Shaping a minibinder against the helical face of a phasin

The binder covers a long, largely hydrophobic surface formed by helices of a phasin protein from a Bacteriovoracaceae bacterium. It is an 83-residue minibinder that meets this surface with its second and third helices and the loop between them. Every gain, loss and unchanged result below is a computational estimate, and the structures are likewise modelled, not measured.

Target sequence: MDQKAMIKQAFDFHKAALDNAYRNLVAIQDQAEKSVGLFLDRIPWMPEKSRQIIMEWGNLYKKGRDDLKRVMDDGYDKMESYLISAAEATQRASSQAQEAGQRAAQQARQTTRRTSQQTSRTATKARKAAAKSTGKS

Starting binder: DDDDDDDDEIDEILKAMEDVAERNPNSAAAKDLATHAKSFSSFILSFLDNNGEFNDEEKKKVKSMLKDILLVYLPFVLLAASA

The predicted pose of the binder on its target:
């Protein structure tokens, strides 16, 4: 498993854990809201304005909960993106260094091959020239 | 010096969350959130220590991002404790 995949898997795990905790909190608060509603229904003399204020406080609480979850999700996404980008940059630099090394090795092999061919051709010419010289007298 | 201060700040925020969960033992949600914050922080700090390809500036940036997340986790734990 490469480093990028490991980062994604780890963040998926931790984001799922946060989502589960969030869903449990939502369920607890929904139960509390229902209980408050049932209690308020048993008070027929309660002023309607007082009932509205209580419900408004509940709505503000839920908005705050949801806003905090959104900010946390954004934070997780930003950190994941940063770590993935850093991992990709490191992998790219390693690949470039490896490719440069392979090109240098190929150039070295090509140079060795050319030098060997030139040496062999020079040796053949020298041998032919030596053979001509000794063929007389 | 500055890197040690970041680790101390992270520990302080995590301890604050644990303290809220301990003061509110009837809130399973507060305990769950505090536990997840600690688990995530441990993952990030271990990842930085085990992957030596990050320079000091990059590590400081990631620790700063972690602190930002934990500073949102803390009010979330408080909100869960008040439910």
């Amino acid at each position: 498993m490469d480093q990028k995949a490991m980062i994604k898997q780890a963040f998926d795990f931790h984001k799922a854990a946060l989502d589960n905790a969030y869903r449990n909190l939502v369920a607890i608060q929904d139960q509390a809201e229902k209980s408050v509603g049932l209690f308020l229904d048993r008070i027929p003399w309660m002023p309607e304005k007082s009932r509205q204020i209580i419900m408004e406080w509940g709505n503000l609480y839920k908005k705050g909960r949801d806003d905090l979850k959104r900010v946390m999700d954004d934070g997780y996404d930003k950190m994941e993106s940063y770590l993935i980008s850093a991992a990709e940059a490191t992998q790219r630099a390693s690949s470039q260094a490896q490719e440069a090394g392979q090109r240098a090795a190929q150039q070295a092999r090509q140079t060795t091959r050319r030098t060997s061919q030139q040496t062999s051709r020079t040796a053949t010419k020298a041998r032919k020239a030596a053979a001509k010289s000794t063929g007389k007298s | 010096d500055d890197d040690d201060d970041d680790d101390d700040e992270i520990d302080e925020i995590l301890k604050a969350m644990e303290d809220v969960a301990e003061r509110n033992p009837n809130s399973a949600a507060a305990k769950d959130l505090a536990t997840h914050a600690k688990s995530f922080s441990s993952f990030i700090l271990s990842f930085l220590d085990n992957n030596g390809e990050f320079n000091d500036e990059e590590k400081k940036k990631v620790k700063s991002m972690l602190k930002d997340i934990l500073l949102v986790y803390l009010p979330f734990v408080l909100l869960a404790a008040s439910a």

At the outset, binder helix 2 lays F40, F43, I44 and F47 across a patch that includes target F11, H14, M79 and L83. Helix 3 sets I69, V72, Y73 and F76 against a patch that includes target L18, L68, M72 and Y76. Each design is made from the best one so far, the parent, and compared with it. Swaps always refer to the binder.

The first design combines F43I and P75L, and predicted affinity falls sharply. Binder F43 spans target A10, F11 and H14, whereas isoleucine reaches only H14. Leucine at 75 meets target L68 just as proline does. The lost ring coverage is the likelier cause, though the swaps are not tested separately.

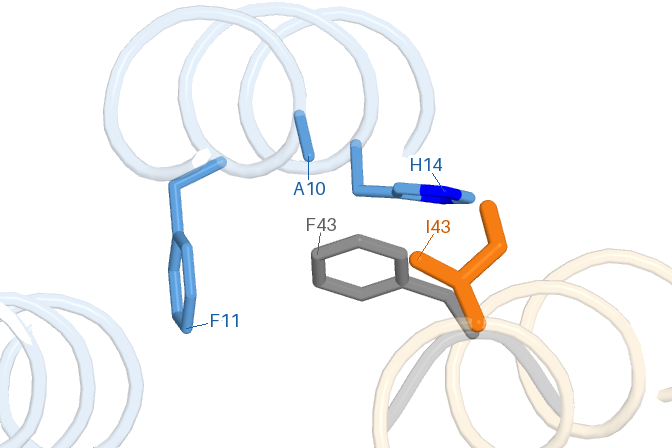
F43I beside target A10, F11 and H14, with the old side chain in gray, the new one in orange and target residues in blue. Dashes in these pictures mark polar contacts in a single prediction; the text follows the consensus of the predictions, so the two can differ.

With F40Y and F43V, the design ranks far lower. In the parent, these phenylalanines together cover target A10, F11, H14, Y76 and M79. The variant cannot be placed reliably on the target, so it is only a guess that a buried hydroxyl at 40, a gap at 43, or both spoil the fit.

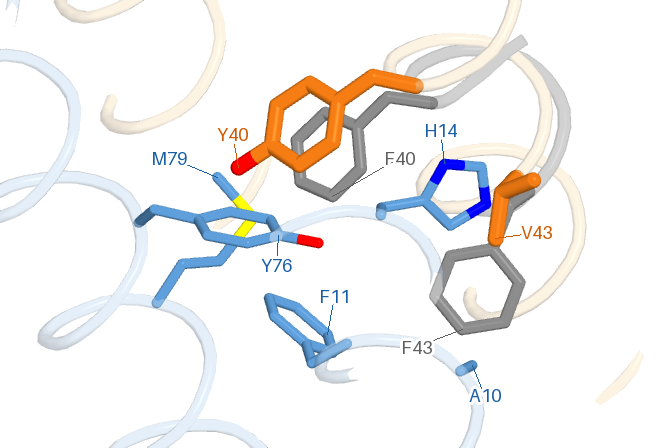
F40Y and F43V with target A10, F11, H14, Y76 and M79.

V72L with L79M leaves predicted affinity about level, and the parent stays. Leucine at 72 touches target L68, V71 and M72, as valine does. Methionine at 79 keeps the backbone hydrogen bond to target Y61 and still lies against R65. Both sites appear to tolerate a similar hydrophobic side chain.

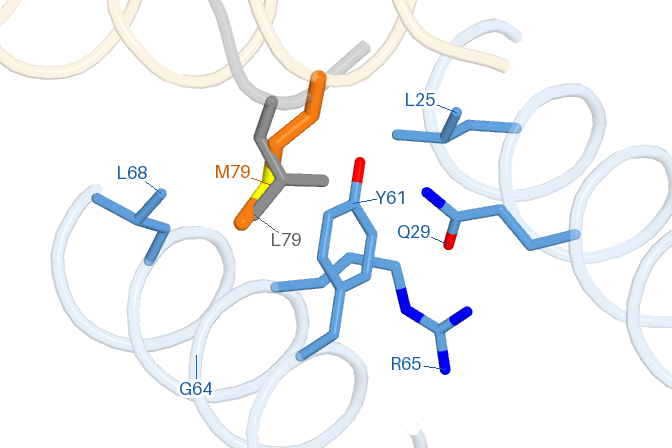
L79M near target Y61, G64, R65 and L68.

A design carrying A29Q and M65E is inferior by the score. Glutamine at 29 adds target N24 and I28 to the existing L25 contact. However, binder M65 rests against target K78, M79 and Y82, while glutamate only grazes M79. Trading that nonpolar packing for a charge probably costs more than the glutamine can return.

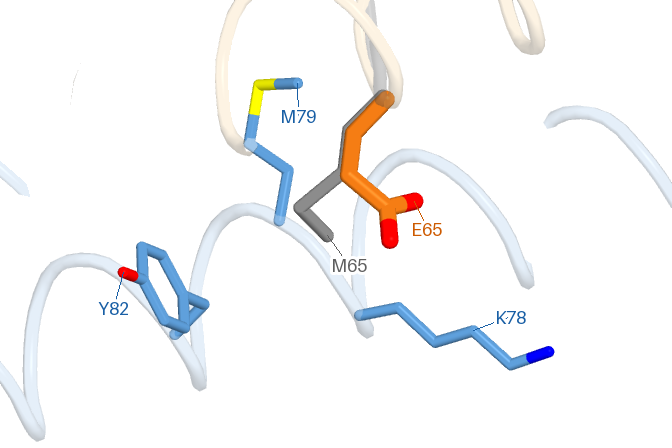
M65E beside target K78, M79 and Y82.

F43K and I44W together bring a large decrease in predicted affinity. The parent's F43 and I44 share target F11, and I44 also meets target M79. No dependable arrangement emerges for the variant. A charge in a nonpolar patch and an oversized indole are both plausible reasons.

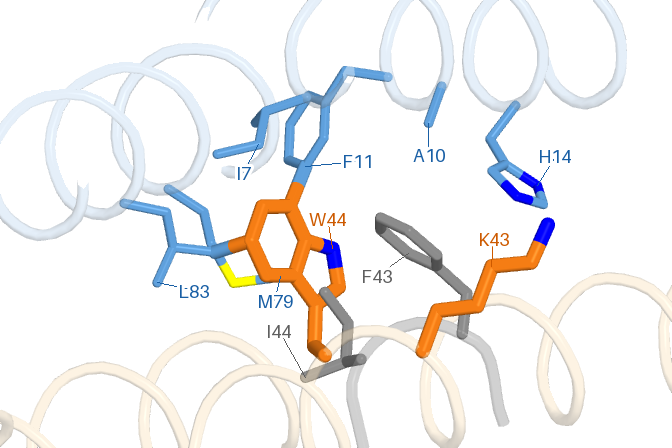
I44W and F43K among target A10, F11, H14 and M79.

Pairing F43L with L79Q ranks far below the parent. Leucine at 43 holds target A10 but loses F11 and H14. Glutamine at 79 stays against target Y61 and R65 and hydrogen bonds to the Y61 backbone. An aliphatic side chain again looks like a poor substitute for the ring at 43, although the added polarity at 79 may contribute.

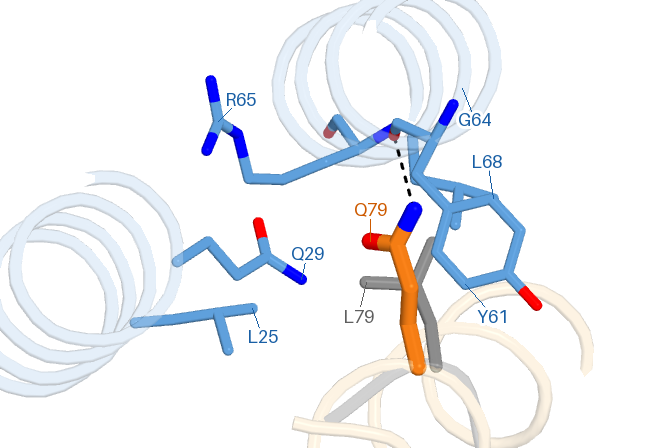
L79Q near target Y61, G64, R65 and L68.

With I69V and A80K, predicted affinity falls steeply. The shorter valine keeps target G75 and Y76 but no longer reaches M79. Lysine at 80 retains target L25 and hydrogen bonds to the A21 backbone, while binder L33 loses target A21 and binder Y73 loses target L18. The new bond seems a poor exchange for the lost packing.

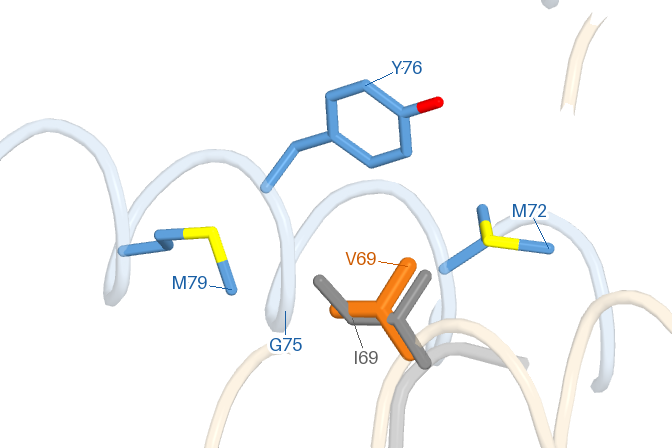
I69V with target M72, G75, Y76 and M79.

H36N plus L79M ranks higher and becomes the parent. Histidine at 36 touches only target A17, whereas asparagine also meets H14 and hydrogen bonds to its backbone. Binder S39 and the F40 backbone gain hydrogen bonds to target H14 too, although binder F43 slips off target F11 and H14. Methionine at 79 adds target L68. Since L79M was neutral alongside V72L, the new polar network is the more tempting explanation, but H36N is never tested alone.

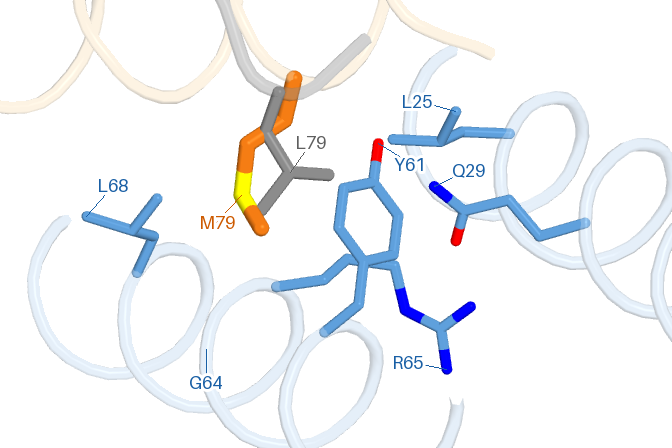
L79M with target L25, Y61, R65 and L68.

On this parent, N36D and F76Y make predicted affinity decrease greatly. Aspartate only brushes the target, and the hydrogen bonds from binder positions 36, 39 and 40 to target H14 disappear. Unlike asparagine, aspartate has no side-chain NH to donate to a backbone carbonyl, which could explain the loss. Tyrosine at 76 keeps most of the phenylalanine's contacts and bonds to the backbone of target R65.

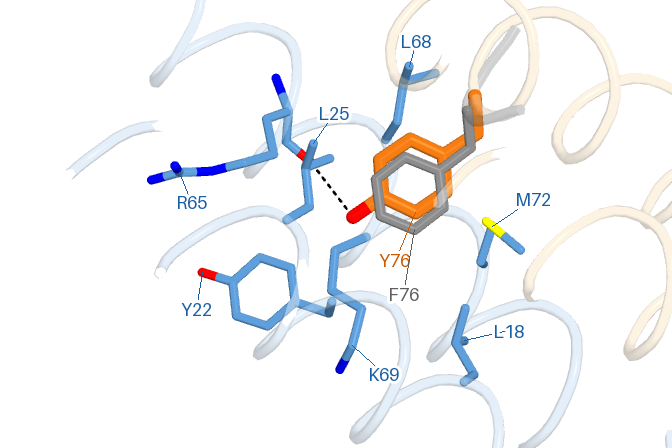
F76Y among target L18, L25, R65, L68 and M72.

The design with F43M and F76G ranks lower. Methionine at 43 extends from target A10 to F11 and H14. Glycine, however, removes a ring nestled among target L18, Y22, L25, L68 and M72, leaving only a faint touch on L68. The emptied pocket and glycine's low helix propensity are likely liabilities.

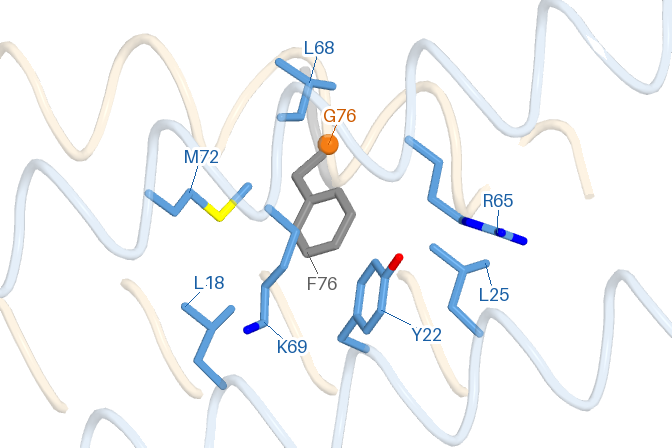
F76G with target L18, Y22, L25, L68 and M72.

E53I with Y73E is about even by the score, so neither is kept. Isoleucine in the loop adds target Q3 and A87 to its T90 contact. Glutamate at 73 preserves the hydrogen bond to target Y76 and the contact with M72, but gives up the ring's packing against L18 and Y76. Binder N36 also loses its contacts. The gains and losses may simply cancel.

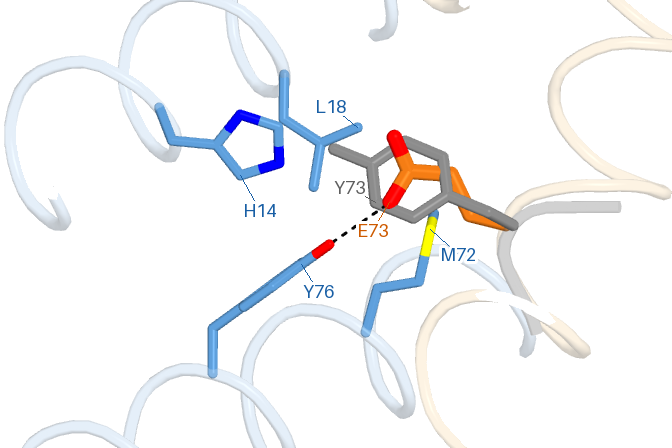
Y73E beside target H14, L18, M72 and Y76.

Introducing V62A and M79P makes the design far inferior by the score. Binder V62 sits against target Y82 and L83, which alanine scarcely reaches. Proline at 79 still touches target Y61 but loses the hydrogen bond to it, along with G64, R65 and L68. Proline also lacks the backbone NH that a helix uses, so distortion may compound the lost packing.

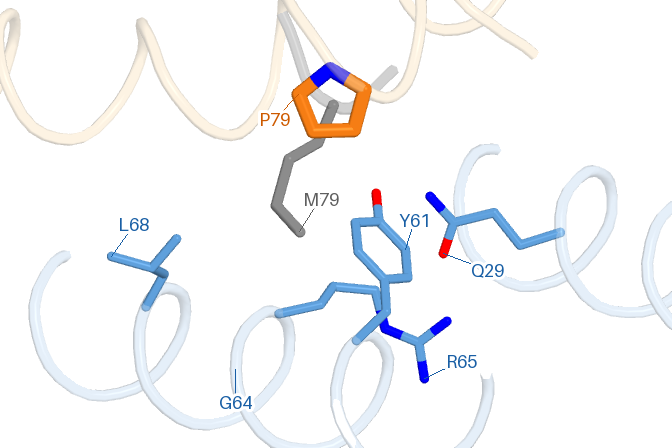
Binder M79P near target Y61, G64, R65 and L68.

F76Y and S82Y leave predicted affinity essentially unchanged, and the parent stands. Tyrosine at 76 again fills the pocket and bonds to the target R65 backbone. Position 82 goes from skimming target Y61 to having no lasting contact. The tolerance of F76Y here points to N36D as the main problem in their earlier pairing.

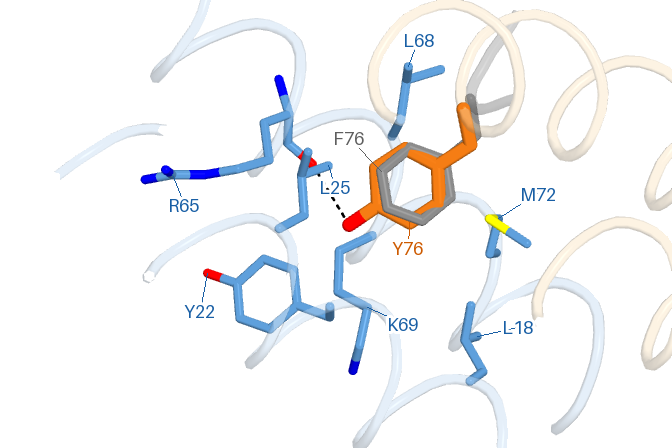
F76Y with target L18, Y22, R65, K69 and M72.

Combining I44Y and Y73W ranks much lower. Tyrosine at 44 keeps target F11 and M79, adding L83 and a bond to the F11 backbone. Tryptophan at 73 keeps its neighbours but loses the hydrogen bond to target Y76, and binder N36 loses its bond to target H14. These contacts hardly explain so large a drop, though crowding by the bigger side chains is possible.

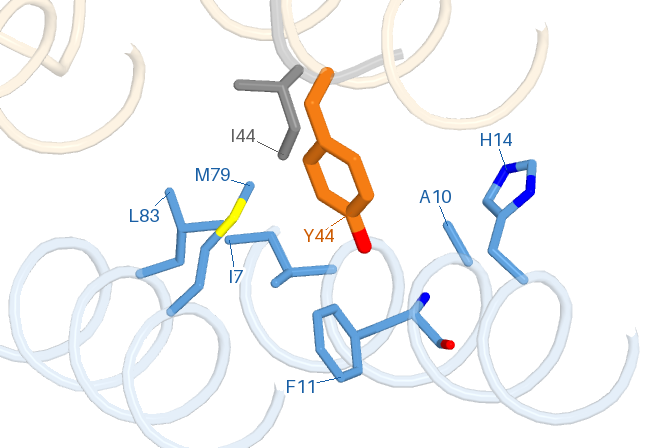
I44Y beside target F11, M79 and L83.

With A29L and L33F, predicted affinity rises, and both swaps are carried forward. The parent's A29 hardly reaches target A21, while leucine lies against A21, N24 and L25. Phenylalanine at 33 adds target L18 and L25 to the A21 contact. Binder N36 shifts its hydrogen bond from the backbone of target H14 to that of A17, and binder F43 regains target F11. The pair probably fills spare room on this nonpolar patch, though neither swap can be credited alone.

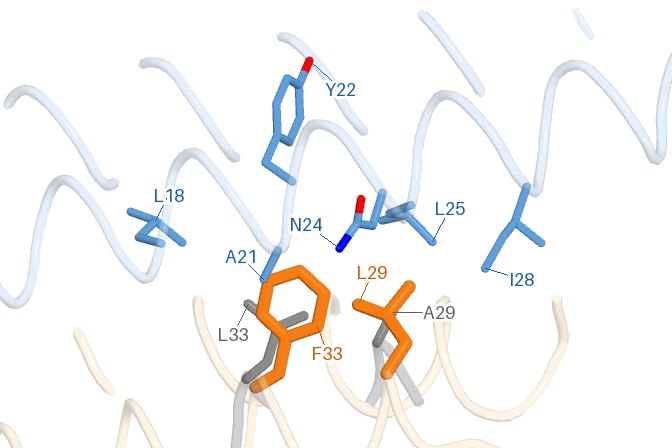
L33F and A29L with target L18, A21, N24 and L25.

F47Y with D56P ranks about the same as the new parent and is not adopted. Tyrosine keeps the ring's contacts with target Q3, M6, I7 and L83 and adds a hydrogen bond to Q3, which may merely replace one to water. Position 56 has no consistent target contact before or after.

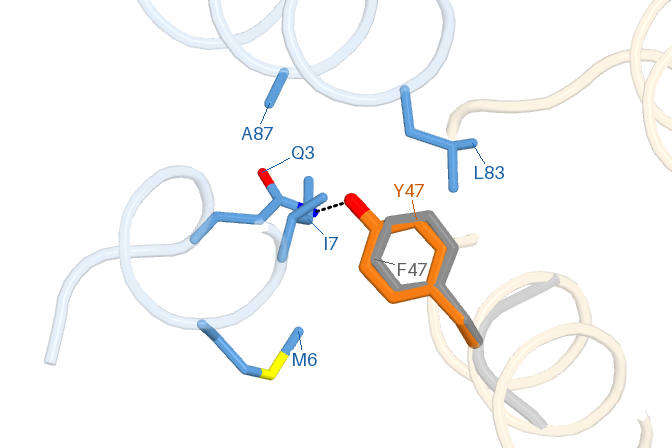
F47Y near target Q3, M6, I7 and L83.

The best design overall carries A29L, L33F, H36N and L79M. It ranks higher than the start, and its interface is predicted with confidence.

Final binder: DDDDDDDDEIDEILKAMEDVAERNPNSALAKDFATNAKSFSSFILSFLDNNGEFNDEEKKKVKSMLKDILLVYLPFVLMAASA

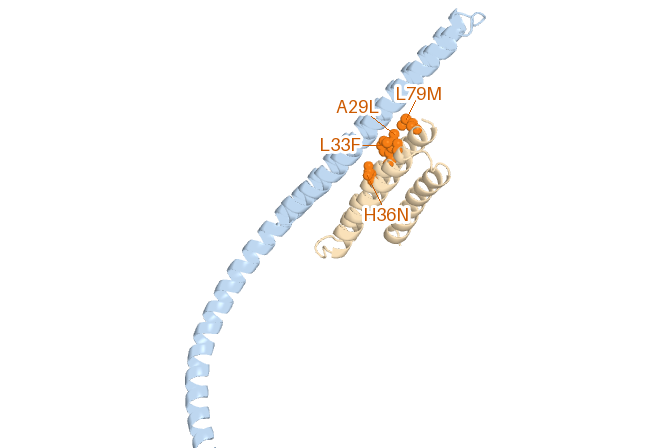
The whole final complex, with the target in pale blue, the binder in pale orange and side chains that differ from the start as orange spheres.

For this target, the predictions favor a continuous hydrophobic face with side chains sized to each site. On binder helix 2, that means leucine and phenylalanine at 29 and 33 over target A21 and L25, then F40, F43 and I44 around target F11, and either phenylalanine or tyrosine at 47. Between these patches they favor a neutral hydrogen bond donor at 36, with binder S39 bonding to target H14. On helix 3, the favored design keeps V62, M65 and I69 for packing, a hydrogen bond partner for target Y76 at 73, an aromatic ring at 76 and a flexible hydrophobic side chain at 79.

The changes to avoid, all inferred from paired swaps, are replacing binder F43, shrinking 62, 69 or 76, placing an acid at 36 or 65, putting a large ring at 44, and inserting proline at 79. An extra hydrogen bond is no assurance of higher predicted affinity, especially when nonpolar packing is lost along the way.